Q: The target is a DUF982 domain-containing protein from an unclassified Chelativorans, or possibly one domain of it: MYNPSAKTVLHSVFTGMQIGAWSEPVLIRIGGPGGATDNVDSALEAIQVLVHQWPVHGGALHAEALAICFDVVDGNPDIEAARAAFIAAAEEADILA

The starting binder is a nanobody, numbered sequentially along its chain: QVQLVESGGGLVQAGGSLRLSCAASGSISSIFLMGWYRQAPGKERELVAAILKKGMAIYADSVKGRFTISRDNAKNTVYLQMNSLKPEDTAVYYCNFFVRYEDGGRIIYDQYWGKGTPVTVSS

Here is the predicted structure of the unmutated complex.
Amino acid sequence: MYNPSAKTVLHSVFTGMQIGAWSEPVLIRIGGPGGATDNVDSALEAIQVLVHQWPVHGGALHAEALAICFDVVDGNPDIEAARAAFIAAAEEADILA
Amino acid sequence: QVQLVESGGGLVQAGGSLRLSCAASGSISSIFLMGWYRQAPGKERELVAAILKKGMAIYADSVKGRFTISRDNAKNTVYLQMNSLKPEDTAVYYCNFFVRYEDGGRIIYDQYWGKGTPVTVSS
Repeated sequence: MYNPSAKTVLHSVFTGMQIGAWSEPVLIRIGGPGGATDNVDSALEAIQVLVHQWPVHGGALHAEALAICFDVVDGNPDIEAARAAFIAAAEEADILA
Repeated sequence: QVQLVESGGGLVQAGGSLRLSCAASGSISSIFLMGWYRQAPGKERELVAAILKKGMAIYADSVKGRFTISRDNAKNTVYLQMNSLKPEDTAVYYCNFFVRYEDGGRIIYDQYWGKGTPVTVSS
């Protein structure tokens, strides 16, 4: 059962970075092997990574991940489908930690 | 069967403008996301811009401020106005549509791709 604290929920509303927050962070390594891991905690954060920080553009799963994460940000409640799509894209790009 | 048809590509000098359009043929329900991707020779396909049914748009960093995406929901058509074109914008441009529908309580995503329209920007 998901039960975020009132503080966490309120922060997400005001910052916007928690829109589409999923159950567990996805760990990625943009710099490749030996680089630091980055946490991606939400569909909105995933969109930022897919658009601005993606090391390999245009993979088949990149477009799908972008579309599904957008759908969540636009109100689709299936947040975990967006997480799964983002993981698949990160695997394709060889940045999944 | 749905087909996406791009138009508006061609040869243009640097600093020039082009307007791309892409329309769906056939019977297609409400499209929630329309976008443009491009692929230069020897490179992977990359996002250019995408726009939701409600009009919210995003842009790749390389085109922000120069390109404008828009859509006409009644015609199931997406547009890309490309201004201040540079040689690095040379690519085949592809439109991409996502349709979302519910089937038995599940959300299903179908995507469609155009065949591409070439854009060449000469110096």

Where do the two meet?

A: Mostly on the target's helices. Binder F32 and L33 in CDR1, together with L52, M56 and I58 in CDR2, cover a largely nonpolar patch around target V51, L66, A67 and F70. Beside it, binder R100 and K54 form salt bridges with target D71 and D74, respectively. The nanobody's framework reaches target A63 and the loop holding H57 and G58. All structures and effects on binding here are computed estimates, untested by experiment.

Q: The first trial is F98A, in the binder's CDR3. How does it fare?

A: It gives a predicted gain. The phenylalanine lies against target A63, E64 and A67, whereas alanine only grazes A67. Meanwhile, binder Q111 gains contact with target A63 and a hydrogen bond to its backbone. Removing the ring plausibly gives this neighbor room to reach the helix. F98A enters the baseline, the best design so far, on which each trial builds.

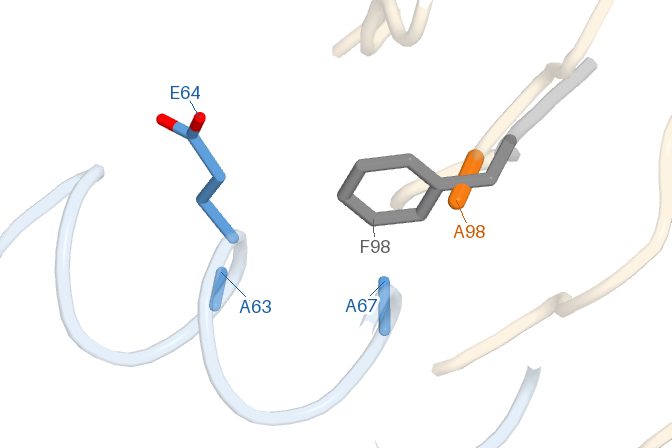
F98A beside target A63, E64 and A67, with the old side chain gray, the new one orange and target residues blue. Only one of the repeated predictions is pictured each time, with dashes for its possible hydrogen bonds; the discussion ignores those that don't recur across predictions.

Q: What about R100H, also in CDR3?

A: It ranks far lower and is dropped. Arginine rests against target D71 and forms a salt bridge with it; with histidine, the complex has no reliable modeled arrangement. Histidine is shorter and mostly uncharged at neutral pH, so it probably cannot maintain that pairing.

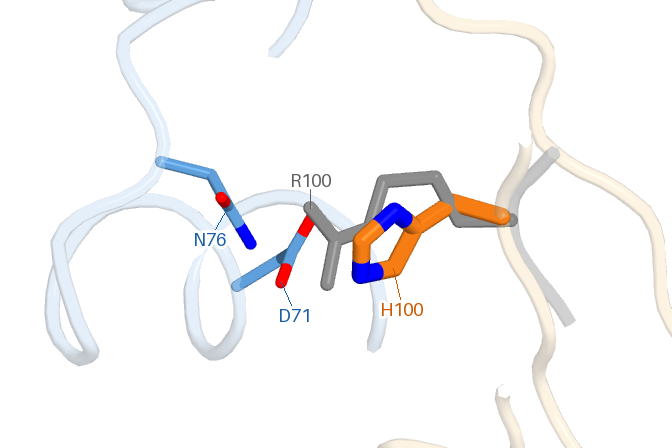
R100H with target D71 and N76.

Q: And R100Q?

A: The calculation strongly disfavors it, and the binder's placement becomes uncertain. Glutamine can donate hydrogen bonds but offers no positive charge to target D71, which suggests that polarity alone is insufficient. R100 stays.

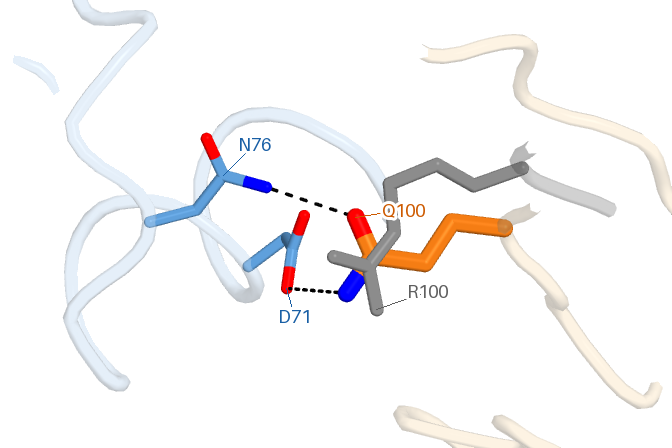
R100Q near target D71 and N76.

Q: What does A98G do in the binder's CDR3?

A: It brings a predicted loss, so alanine stays. The light touch on target A67 disappears, and glycine makes no lasting contact. Elsewhere, binder E46 replaces E44 against target H57. These small shifts explain little, though glycine may loosen the base of CDR3. Alanine seems to be a compromise between bulk and flexibility.

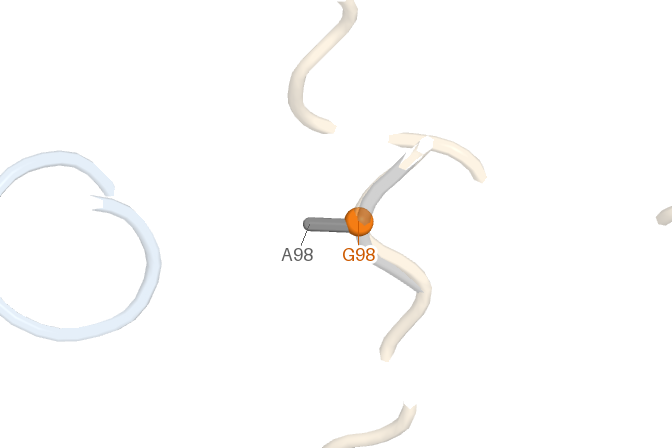
A98G, with the old binder laid onto the new pose and no target residue close enough to draw.

Q: How does I58S, in the binder's CDR2, compare?

A: It ranks much worse and is set aside. Isoleucine sits against target L66 and F70, while the serine variant yields no dependable binding geometry. A small hydroxyl-bearing side chain is likely a poor cover for these hydrophobic residues.

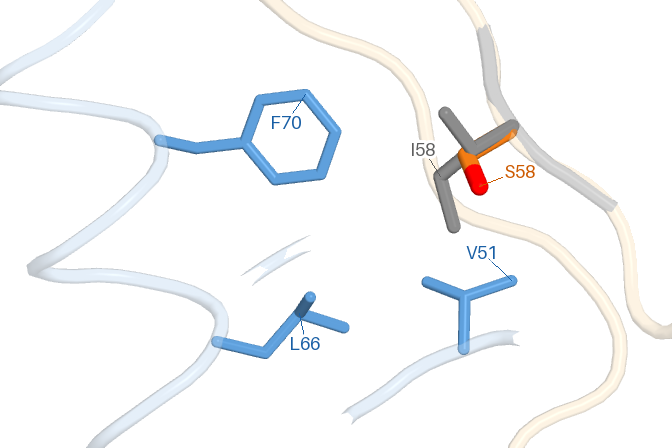
I58S laid onto the earlier design's pose, with target V51, L66 and F70.

Q: What follows from R100V in the binder?

A: A large predicted loss, with no trustworthy model of the complex. Valine has neither the reach nor the charge for arginine's salt bridge to target D71, a likely reason for the result. The baseline is unchanged.

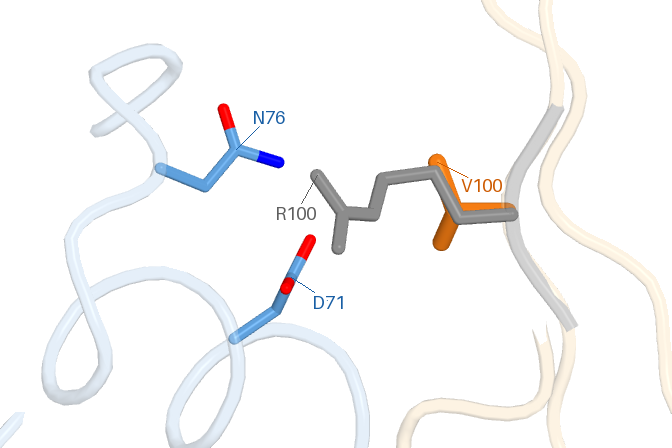
R100V laid onto the earlier design's pose, with target D71 and N76.

Q: And I58F in the binder?

A: It is computed to be unfavorable, so isoleucine remains. The ring keeps target F70 but trades L66 for target I47. Binder Y37 loses target A63, binder M56 loses F70, and binder R100 shifts its close contact from target D71 to N76. The extra bulk appears to unsettle the surrounding interface, even though its chemistry suits the patch.

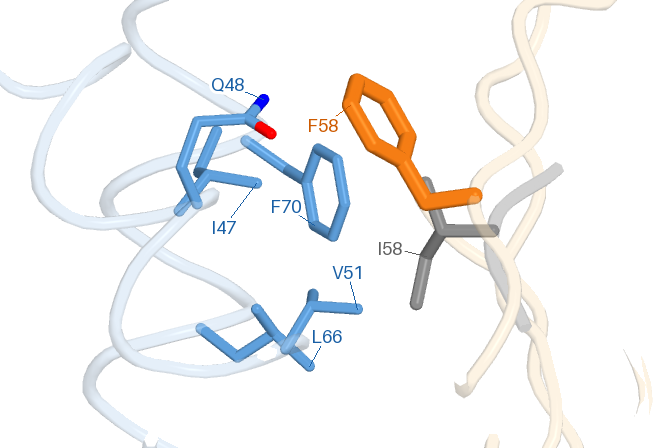
I58F among target I47, Q48, V51, L66 and F70.

Q: What happens with N96R, at the start of CDR3?

A: It ranks lower and is not kept. Asparagine only brushes target A63, while arginine lies against it and hydrogen-bonds to its backbone. However, binder Q111 loses its own hydrogen bond and contact there, and binder W113 also loses A63. The arginine seems to displace neighbors that already serve this spot.

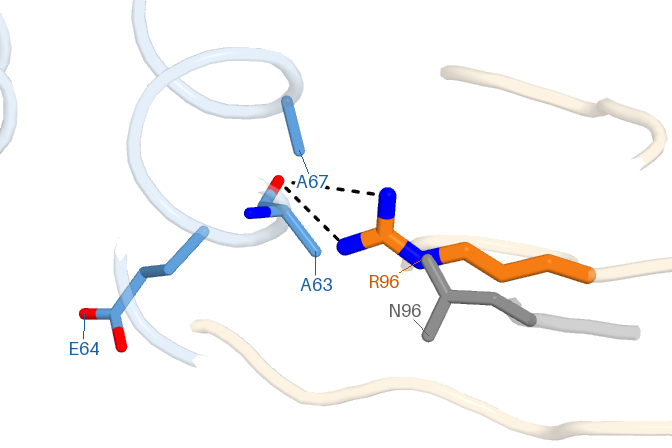
N96R beside target A63, E64 and A67.

Q: How is L52F, in the binder's CDR2, judged?

A: It is heavily disfavored by the calculation. Leucine fits against target F70 and D74, but with phenylalanine no convincing complex emerges. The space may be too tight for a rigid ring, although the contacts cannot confirm a clash. The replacement is discarded.

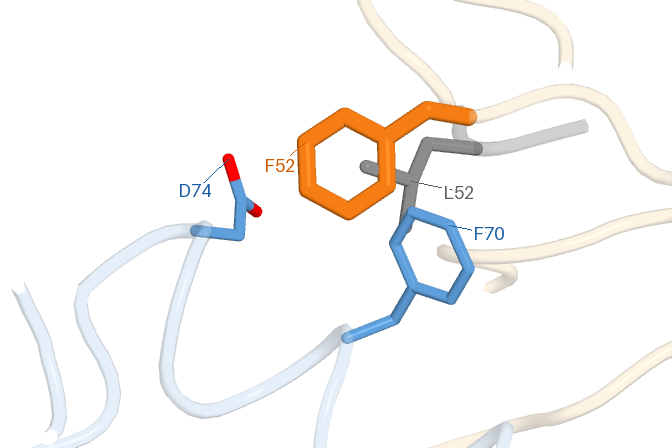
L52F with target F70 and D74.

Q: What about Y59S, further along CDR2?

A: The ranking is about the same. Tyrosine and serine both only skim target V51 and H52, so the ring apparently contributes little to the interface. The baseline retains Y59.

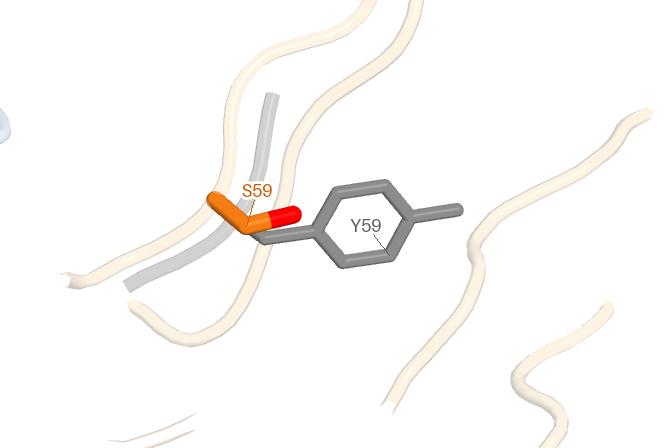
Y59S, with no target residue close enough to draw.

Q: And R100Y in the binder?

A: It ranks far worse, again leaving the binder's position unresolved. Tyrosine offers size and a hydroxyl but cannot form the salt bridge with target D71. Taken with histidine, glutamine and valine, this points to a need for a long, positively charged side chain. R100 is retained.

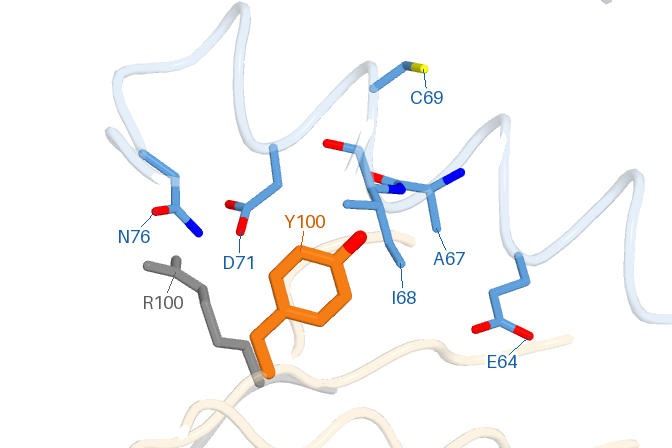
R100Y laid onto the earlier design's pose, with target E64, A67, I68, C69, D71 and N76.

Q: What does Q111R do in CDR3?

A: The result is a predicted loss, and glutamine stays. Both residues touch target A63 and E64. Arginine adds a salt bridge to E64 but gives up the hydrogen bond to the A63 backbone, and binder R100 no longer rests against target D71. The new charge pair apparently does not repay the disturbed fit.

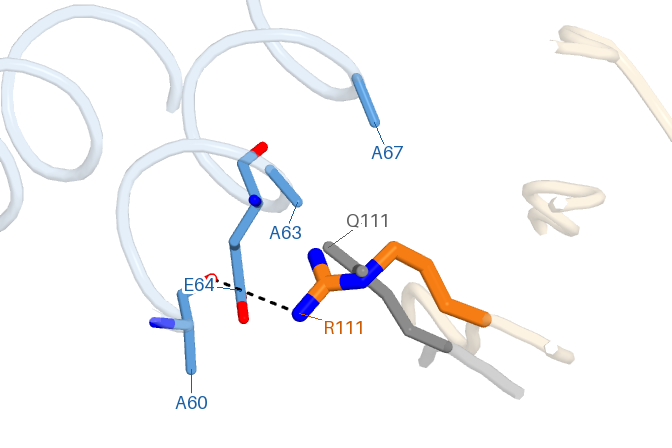
Q111R near target A60, A63, E64 and A67.

Q: How does I58V in the binder fare?

A: It is favored by the calculation and joins F98A in the baseline. Isoleucine touches target L66 and F70; valine touches target V51 and F70. Valine is one carbon smaller but still branched and hydrophobic. Given the serine and phenylalanine results, a compact nonpolar group seems to fit best, though the exchange of contacts alone does not explain the gain.

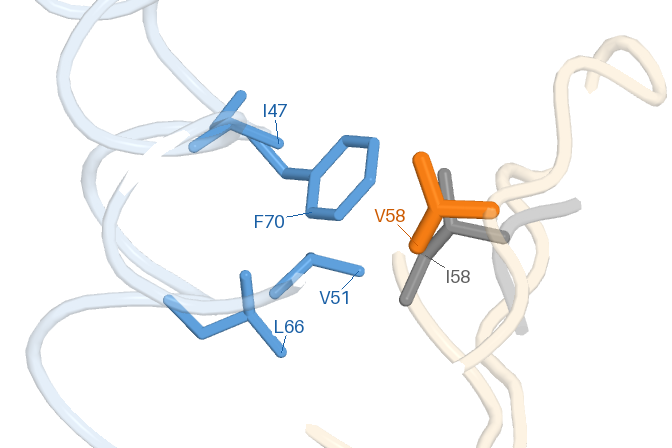
I58V among target I47, V51, L66 and F70.

Q: What about Y109H in CDR3?

A: It leaves the ranking essentially level. Histidine preserves tyrosine's contacts with target I68 and D71 and the hydrogen bond to D71, but loses the one to target N76. Either polar ring seems adequate here, and the baseline keeps tyrosine.

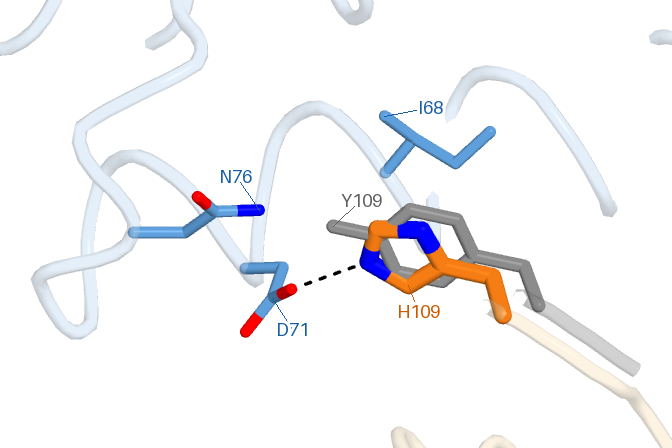
Y109H with target I68, D71 and N76.

Q: And Q111D in the binder?

A: It is computed to be highly unfavorable and is dropped. Glutamine touches target A63 and hydrogen-bonds to its backbone, whereas the aspartate variant has no well-defined docking position. Aspartate is shorter, cannot donate a side-chain hydrogen bond, and may be repelled by target E64. Arginine also gives up that bond, so the neutral amide looks the best suited of the three.

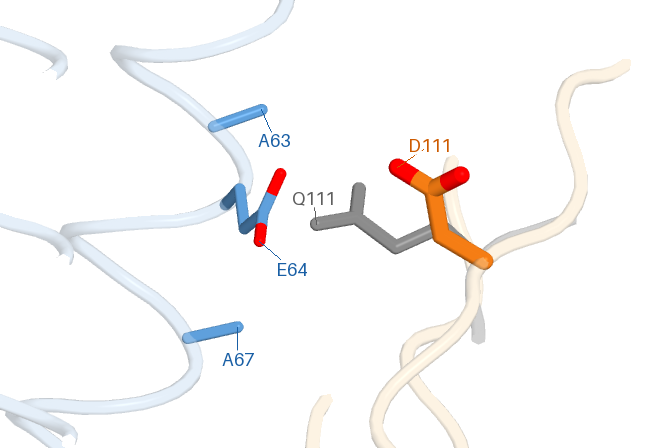
Q111D near target A63, E64 and A67.

Q: What comes of L52S in the binder?

A: It ranks higher and is carried forward. Serine keeps contact with target F70 and turns leucine's simple contact with target D74 into a hydrogen bond. The backbones of binder K53 and K54 now hydrogen-bond to D74 too, and K54 also bonds to the D74 backbone. In exchange, K54 loses its salt bridge, and binder Y109 loses its contact and hydrogen bond with target D71. The small residue probably lets CDR2 close around D74, which is consistent with the poor result for phenylalanine.

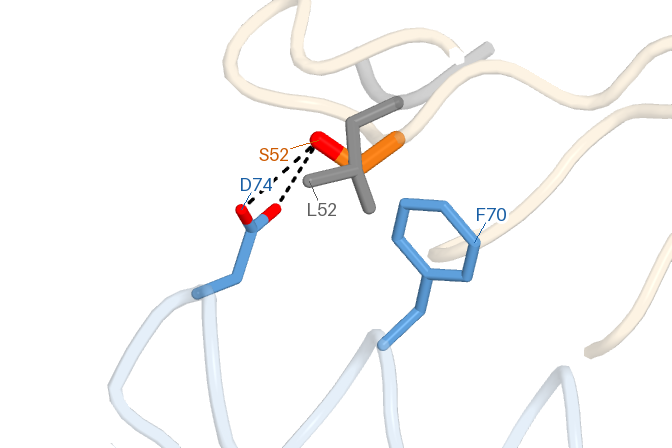
L52S with target F70 and D74.

Q: How does L33V, in CDR1, compare?

A: There is no appreciable predicted change, so leucine stays. Both side chains lie against target A67 and F70. With valine, binder F32 gains contact with target I68, binder A50 with target F70, and binder Y109 with target A81. These additions do not translate into a better ranking.

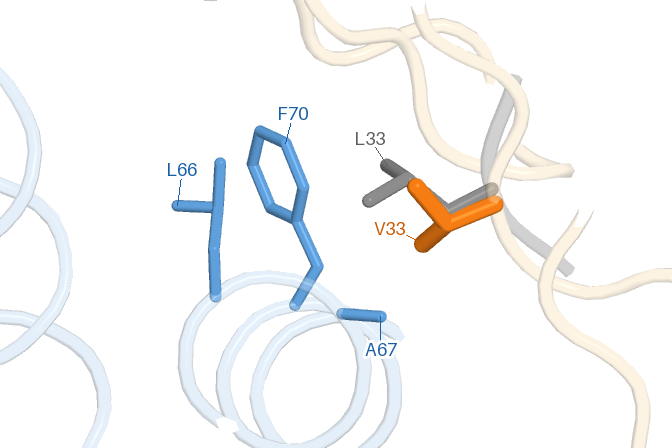
L33V beside target L66, A67 and F70.

Q: Which design is best overall?

A: The one combining F98A, I58V and L52S, which ranks far better than the start and has a confidently modeled interface. Its sequence is: QVQLVESGGGLVQAGGSLRLSCAASGSISSIFLMGWYRQAPGKERELVAAISKKGMAVYADSVKGRFTISRDNAKNTVYLQMNSLKPEDTAVYYCNFAVRYEDGGRIIYDQYWGKGTPVTVSS

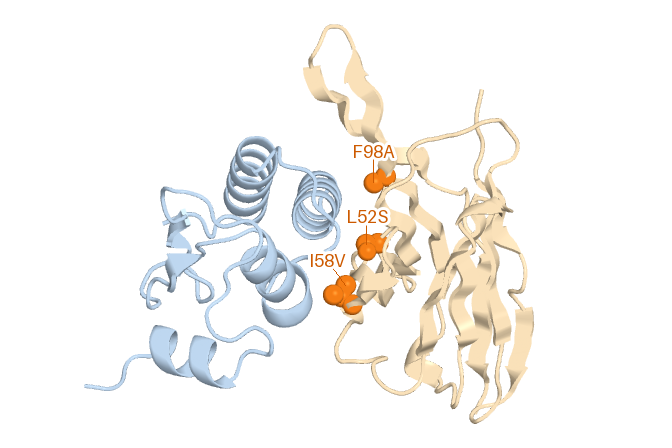
The final complex, with the target pale blue, the binder pale orange and the side chains that differ from the start as orange spheres.

Q: What does this target want from a binder?

A: The predictions favor nonpolar cover for the patch around target F70 and polar partners for the aspartates beside it. At binder position 58 they prefer compact, hydrophobic valine against target V51 and F70, while position 33 accepts leucine or valine. Target D71 calls for binder R100, whose long, charged side chain none of the tested alternatives replaces. Target D74 is best met by a small hydroxyl at binder position 52, supported by the backbone of K53 and K54.

Near target A63, the calculations favor alanine at binder position 98 and neutral glutamine at 111, with N96 left alone. Binder position 109 tolerates tyrosine or histidine, and 59 tolerates tyrosine or serine. Framework residues Y37, R45, E46, L47, D61 and W113 also contact the target, but no trial tests them.

The predictions argue against phenylalanine at binder positions 52, 58 and 98, serine at 58, glycine at 98, and arginine or aspartate at 111. They also caution against adding a contact, as arginine does at 96, when it costs neighboring residues theirs.